# Nanobody variants against Arabidopsis glycosyltransferase family protein 64 C3

The target is glycosyltransferase family protein 64 C3 from Arabidopsis thaliana.

Target sequence: DPDPCDATNQREFQKLRSDQITVLINGYSEYRIPLLQTIVASYSSSSIVSSILVLWGNPSTPDQLLDQLYQNLTQYSPGSASISLIQQSSSSLNARFLPRSSVDTRAVLICDDDVEIDQRSLEFAFSVWKSNPDRLVGTFVRSHGFDLQGKEWIYTVHPDKYSIVLTKFMMMKQDYLFEYSCKGGVEMEEMRMIVDQMRNCEDILMNFVAADRLRAGPIMVGAERVRDWGDARNEEVEERVRDVGLSSRRVEHRKRRGNCIREFHRVMGKMPLMYSYGKVVNSVGEQGLCRKAGKLVFCDRD

Starting nanobody, numbered sequentially along the chain: EVQLVESGGGLVQPGGSLRLSCAASGFTFSDYWMSWVRQAPGKGLEWVALISGSGGFTFYVDSVKGRFTISRDNAKKSLYLQMNSLRAEDTAVYYCARELFNGGDLEGYFMHRGQGTLVTVSS

Co-folded model of the target and the binder:
Amino acid sequence: DPDPCDATNQREFQKLRSDQITVLINGYSEYRIPLLQTIVASYSSSSIVSSILVLWGNPSTPDQLLDQLYQNLTQYSPGSASISLIQQSSSSLNARFLPRSSVDTRAVLICDDDVEIDQRSLEFAFSVWKSNPDRLVGTFVRSHGFDLQGKEWIYTVHPDKYSIVLTKFMMMKQDYLFEYSCKGGVEMEEMRMIVDQMRNCEDILMNFVAADRLRAGPIMVGAERVRDWGDARNEEVEERVRDVGLSSRRVEHRKRRGNCIREFHRVMGKMPLMYSYGKVVNSVGEQGLCRKAGKLVFCDRD
Amino acid sequence: EVQLVESGGGLVQPGGSLRLSCAASGFTFSDYWMSWVRQAPGKGLEWVALISGSGGFTFYVDSVKGRFTISRDNAKKSLYLQMNSLRAEDTAVYYCARELFNGGDLEGYFMHRGQGTLVTVSS
Repeated sequence: DPDPCDATNQREFQKLRSDQITVLINGYSEYRIPLLQTIVASYSSSSIVSSILVLWGNPSTPDQLLDQLYQNLTQYSPGSASISLIQQSSSSLNARFLPRSSVDTRAVLICDDDVEIDQRSLEFAFSVWKSNPDRLVGTFVRSHGFDLQGKEWIYTVHPDKYSIVLTKFMMMKQDYLFEYSCKGGVEMEEMRMIVDQMRNCEDILMNFVAADRLRAGPIMVGAERVRDWGDARNEEVEERVRDVGLSSRRVEHRKRRGNCIREFHRVMGKMPLMYSYGKVVNSVGEQGLCRKAGKLVFCDRD
Repeated sequence: EVQLVESGGGLVQPGGSLRLSCAASGFTFSDYWMSWVRQAPGKGLEWVALISGSGGFTFYVDSVKGRFTISRDNAKKSLYLQMNSLRAEDTAVYYCARELFNGGDLEGYFMHRGQGTLVTVSS
């Protein structure tokens, strides 16, 4: 698309497909190509996925490797979803949210190249989104908070509330691509520049955009099986991870993202993020009752 | 070939100061965020400080904030750590590390580091 913000790229919601989603998945590292291929194959097999756009953000990748990647993606993905490989014109993280004329669905799924969830859970997330189309819906959540000692906003995890959905798995209305990339004037331009300077935080900025527009928090959904290859707490830990002090690395990461929250707050002059409480799960069982041997019985700890 | 060479370590009394340096080669230095990490005797690696490619953003672990200053000179391809008000618990081998680029919720790694320089804080 020569101008992603051209008005002709912003289709009316009612004319977009309501029965399927478009998956937008980032790729950057040649090292993760095998995992990326696995994730694309998995999602392409779902009947709710209309298309998958692999957004390749590494400008140094040779054309020959990209040709091979595209061939592998189409060859090893047996579903009916169309698959595209798009070499992005820049390495900016903001580019993952550019509007694209090929997206013809009401919902888009933003995801990373190192997270896999099962097909039933993907379909459940879409069901929750369809009932809440203006909300961000995802499986990985975090929070903002106010540190009273430091008198500053921070990026954190609370045990009982959240305000931020991560791009590991973020389902949203297609309109937010335009809100993020094309609207908001000089404030949004400055905040997108902060994302570029920090090389981080585009997901946090999308949460600011959605929360400000809706005056509502996101929705966390449960998944039956999640594989998160980017989380060092995952039971399949690579040996080189042990050399780098994983807990110390998390401290640095949280400080950088906290800086983003403080800068976005400064630019907007307000804190639009709102807390949500609770997790939507695919279950209608009565509380306290479990199915054992075909009968409903009290759940005592199994 | 990426090379990082640390220098400037030594023996210093509590309350003293040292300035560590790291000479970088084999890559476009200004394109990368850089870190100092340290390893105390018998312990794992601890992240100490981080600086953006341009030098415009700096971050510190709480235990050194206000005492240590990370800086860089992109023309000289050099990274620095000014350490003031040193304490016994700052005793460690200090490493210069090039940060792996990653957007999003990072649980990631330091991919390249030097051989380290020893700082001993002892009365």

All structures and binding outcomes described here are computed predictions, and none is an experimental measurement.

Variant 1. The starting nanobody is the first template, and the mutation is M to Y at position 111, in CDR3, where methionine only grazes target R240. The calculation has no clear preference, so the template stays. Tyrosine finds no steady partner. The pose shifts, gaining a salt bridge from binder K65 to target E152 and losing one from binder E99 to target R256, changes that may offset each other.

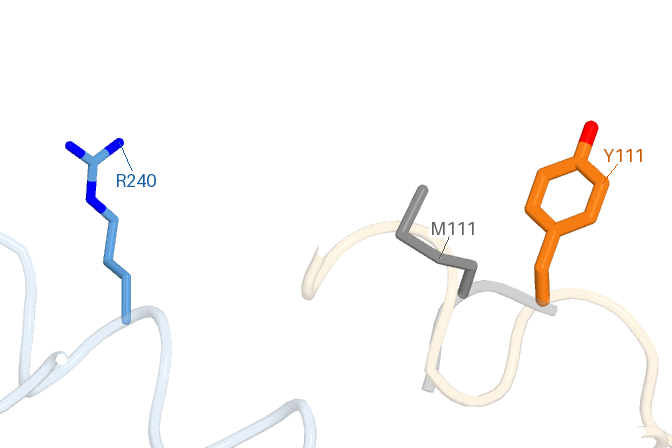
M to Y at position 111 beside target R240, with the old side chain gray, the new one orange and the target blue. Dashes in these pictures mark polar contacts in a single prediction; a bond that most other predictions lack is treated as absent in the text.

Variant 2. The mutation is E to R at position 107, reversing the charge of a CDR3 residue in marginal contact with target R233. In silico the variant is level with the template, which is retained. In a shifted pose, arginine lies against target Y31. Binder L100 and N102 gain contacts while binder F57 and F59 lose some with target Q197 and M198, which suggests an even trade between CDR3 and CDR2.

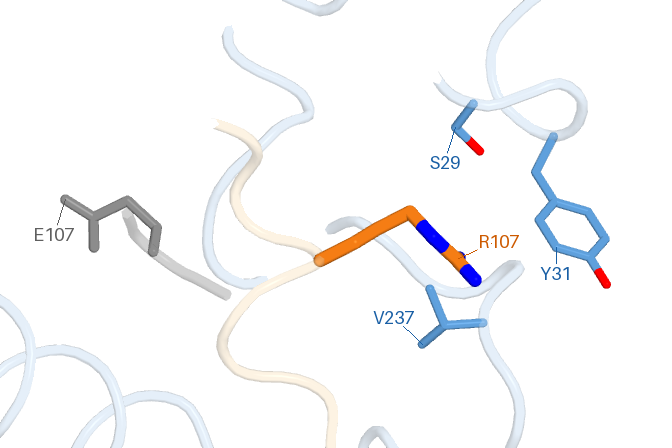
E to R at position 107 with target S29, Y31 and V237, the old binder laid onto the new pose.

Variant 3. The mutation M to D at position 111 replaces the methionine at the edge of target R240 with a short acid. The variant is favored by the calculation and becomes the template. Aspartate makes no persistent target contact, but the pose moves: binder F110 meets target E252, and binder D31 loses its backbone hydrogen bond to target R199. These contacts do not readily explain the gain. Since tyrosine makes little difference here, a longer-range attraction to the target's arginines is one possibility.

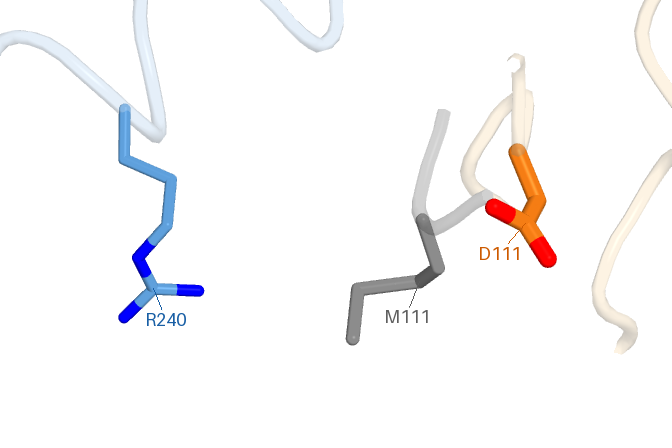
M to D at position 111 beside target R240.

Variant 4. In CDR2, the mutation is L to R at position 50, where leucine rests against E252 on a target helix. This variant underperforms in silico by a wide margin and is set aside. No reliable pose is predicted, so no new contacts can be assigned. Although arginine could in principle pair with the glutamate, it may be too long for the space, and nearby target R256 may repel it.

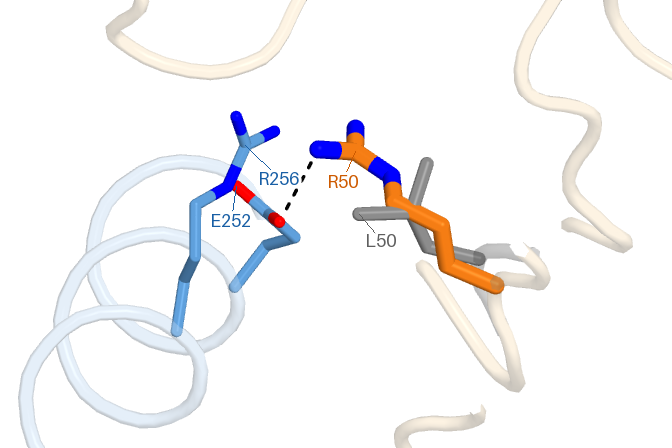
L to R at position 50 with target E252 and R256.

Variant 5. The mutation L to N at position 50 replaces the same leucine, lying against target E252, with a neutral amide. The calculation strongly favors it, and it joins D111 in the template. Asparagine keeps the packing against E252 and adds a hydrogen bond to it. As the pose adjusts, binder W33 hydrogen-bonds to the backbone of target Q197, and binder F57 reaches target E263. The likely advantage is that asparagine offers the carboxylate a donor, which leucine's side chain cannot, without the length or charge of arginine.

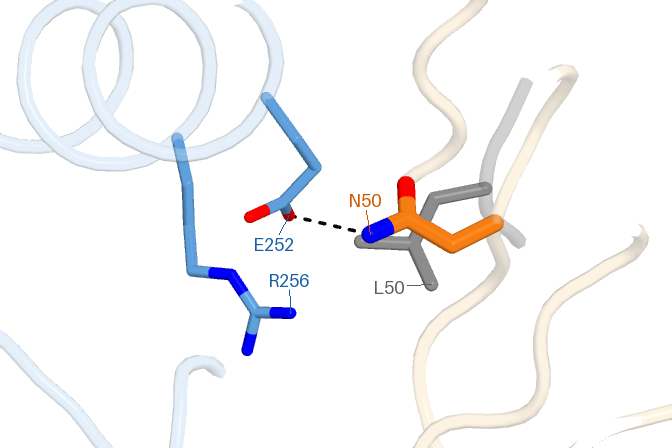
L to N at position 50 with target E252 and R256.

Variant 6. The mutation is D to Q at position 105, a CDR3 site with no steady target partner in this template. The computed result is essentially unchanged, and aspartate stays. In an altered pose, glutamine contacts target D112 and hydrogen-bonds to target D113 and R233. These bonds may only repay the cost of stripping water from the polar groups and ordering a flexible side chain.

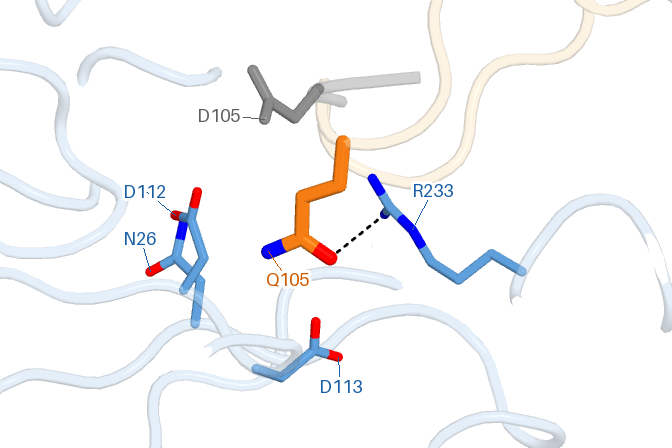
D to Q at position 105 with target N26, D112, D113 and R233, the old binder laid onto the new pose.

Variant 7. The mutation Y to D at position 109 removes a CDR3 ring that lightly brushes target D243 and R249. It is neither favored nor disfavored by the calculation, and is not carried forward. Aspartate forms salt bridges with target R242 and R249. However, the pose also shifts and brings binder D105 close to target D114, and repulsion between these acids may cancel the benefit.

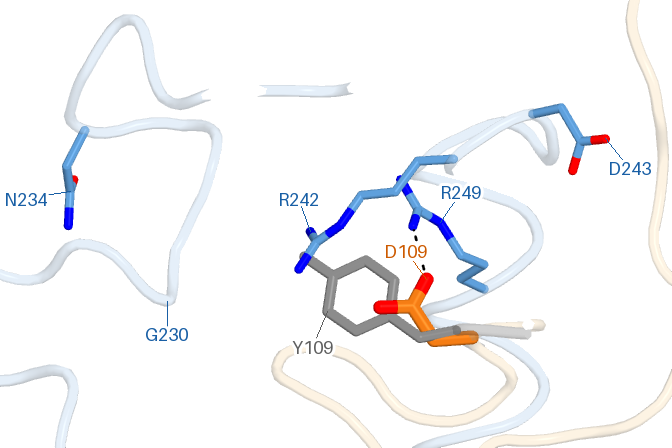
Y to D at position 109 with target G230, N234, R242, D243 and R249.

Variant 8. The mutation is F to H at position 57, where the CDR2 phenylalanine lies across the target's helical residues Q197, M198 and E263. Variant and template perform about equally in silico, so the template stands. Histidine holds Q197 and M198 but no longer reaches E263, while a change of pose gives binder E99 a salt bridge to target R249. The smaller ring apparently preserves enough of the packing.

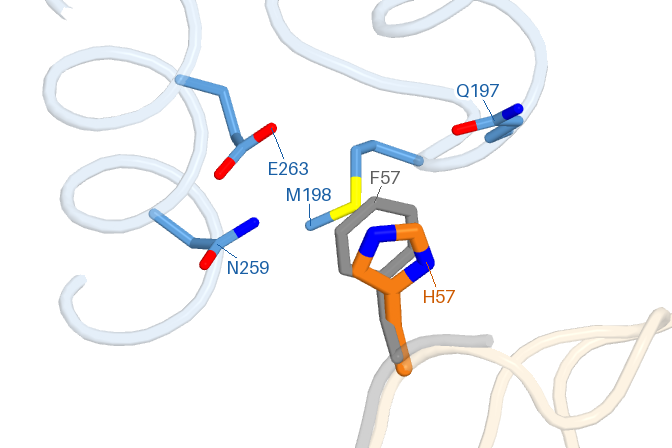
F to H at position 57 with target Q197, M198, N259 and E263.

Variant 9. The mutation F to Y at position 57 adds a hydroxyl to the ring that contacts target Q197, M198 and E263. The variant slightly outperforms the template in silico and takes its place. Tyrosine retains that packing and hydrogen-bonds to Q197 and E263, while binder L106 picks up target R250. The small gain plausibly comes from combining a full-sized ring with polar bonds that neither phenylalanine nor histidine makes here.

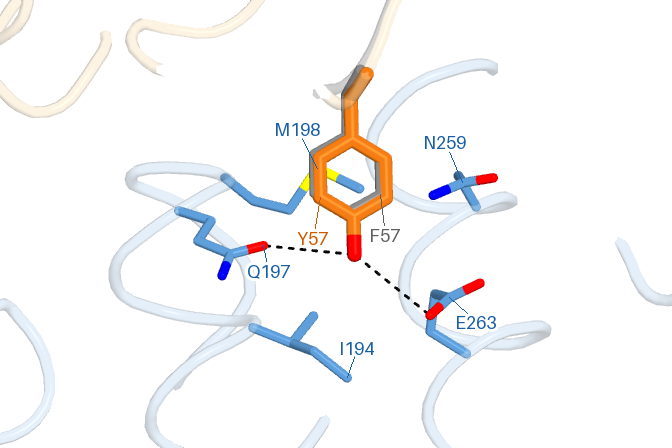
F to Y at position 57 with target I194, Q197, M198, N259 and E263.

Variant 10. The mutation is N to W at position 102, in CDR3, where asparagine hydrogen-bonds to the backbone of target S91 and touches target L93. The calculation is indifferent, and asparagine is kept. In a shifted pose, the indole spreads over target N26, G27, Y28, G57 and L93. The broader packing may be balanced by the loss of the S91 bond and of the backbone bond between binder D31 and target R199.

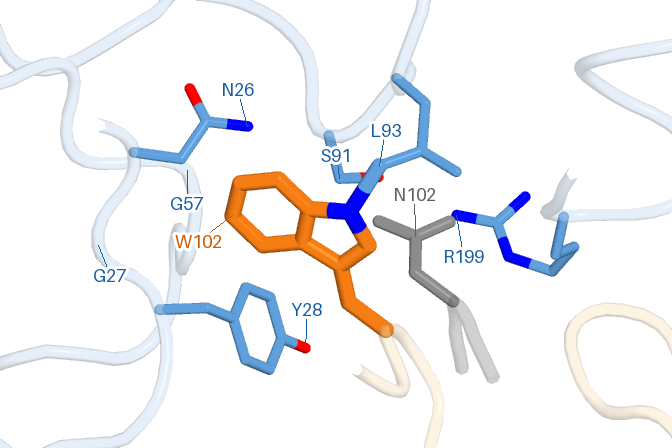
N to W at position 102 with target N26, G27, Y28, G57, S91, L93 and R199.

Variant 11. The mutation L to K at position 106 replaces a CDR3 leucine that lies along target R249 and R250, with a backbone hydrogen bond to R249. The outcome in silico is a near tie, leaving the template as it is. Lysine forms salt bridges with target D112 and D114 and a backbone hydrogen bond to target H253. It also approaches the positive charge of target R32 and gives up leucine's contacts, which probably offsets the new pairing.

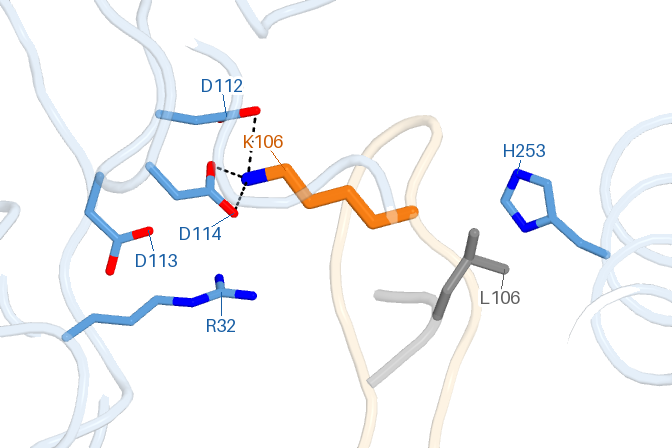
L to K at position 106 with target R32, D112, D113, D114 and H253, the old binder laid onto the new pose.

Variant 12. The mutation is Y to R at position 109, whose tyrosine in the present template sits against target R249 and E252 and hydrogen-bonds to the latter. The calculation rates the two designs about the same, and tyrosine remains. With the pose displaced, arginine contacts target R233 and N234 and bonds to the R233 backbone, close to the like charges of target R32 and R233. Tolerance of both aspartate and arginine suggests that this part of CDR3 can find alternative partners.

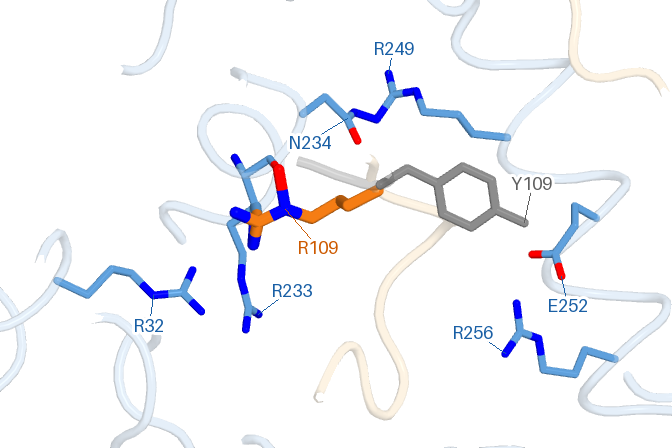
Y to R at position 109 with target R32, R233, N234, R249, E252 and R256.

Variant 13. In CDR1, the mutation is D to W at position 31, a residue linked to target R199 by a backbone hydrogen bond. Performance in silico hardly moves, and the mutation is dropped. Tryptophan keeps the same bond and adds no contact of its own, while framework L45 of the binder trades target D243 for G245 and L246. A contact made through the backbone probably depends little on the side chain.

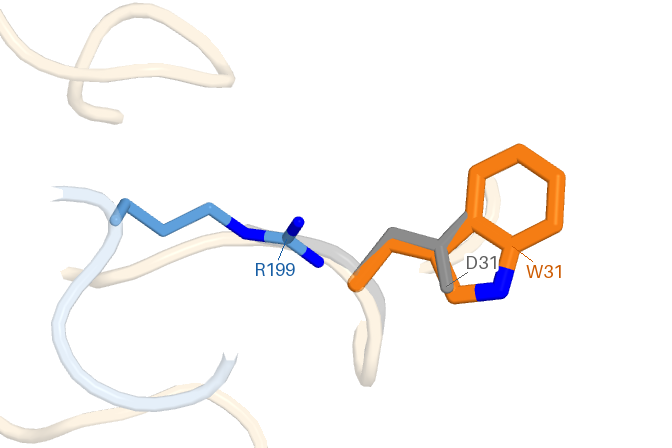
D to W at position 31 beside target R199.

Variant 14. The mutation is F to Q at position 101, where the CDR3 ring leans on target S91 and R199. Neither design is clearly favored by the calculation, so the template is unchanged. Glutamine contacts target Y28 and R199 and hydrogen-bonds to R199. The pose shifts, parting binder N102 from target L93 and binder L106 from target R250, so the new bond may simply make up for lost packing.

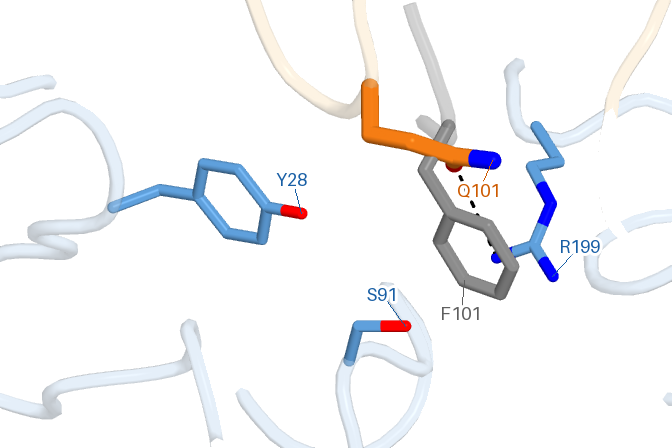
F to Q at position 101 with target Y28, S91 and R199.

The best design overall is variant 9, which carries N50, Y57 and D111. It far outperforms the starting nanobody in silico, and its interface is predicted with confidence.

Final sequence: EVQLVESGGGLVQPGGSLRLSCAASGFTFSDYWMSWVRQAPGKGLEWVANISGSGGYTFYVDSVKGRFTISRDNAKKSLYLQMNSLRAEDTAVYYCARELFNGGDLEGYFDHRGQGTLVTVSS

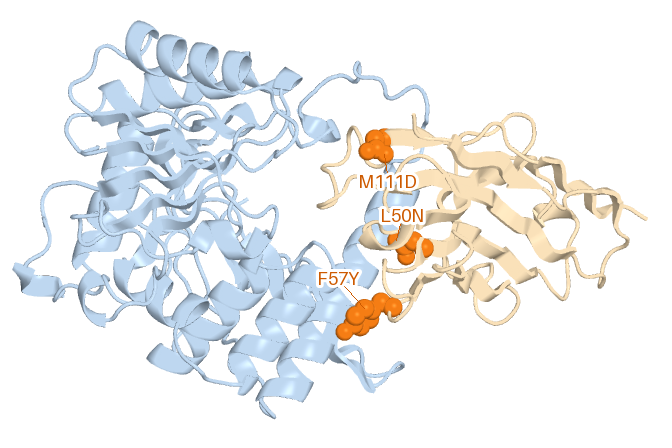
The final complex, with the target pale blue, the binder pale orange and the side chains that differ from the start as orange spheres.

The predictions favor a binder that covers the target's helical surfaces around Q197 and M198 and from S248 to E263, combining aromatic packing with well-placed hydrogen bonds. The strongest preference is at binder position 50, for a compact, neutral donor facing target E252. At position 57, tyrosine has a slight edge over the other rings tried, bonding to target Q197 and E263. At position 111, aspartate is preferred to methionine or tyrosine despite having no steady contact. Binder W33, W47 and F59 supply further packing, and binder D62 and E99 pair with target K255 and R256, respectively, although no variant tests these residues.

The mutation to avoid is arginine at position 50, however complementary its charge looks. Binder positions 31, 101, 102, 105, 106, 107 and 109 tolerate the substitutions tried, but added bulk, hydrogen bonds or salt bridges there bring no clear predicted gain, and often come with lost contacts or a nearby like charge.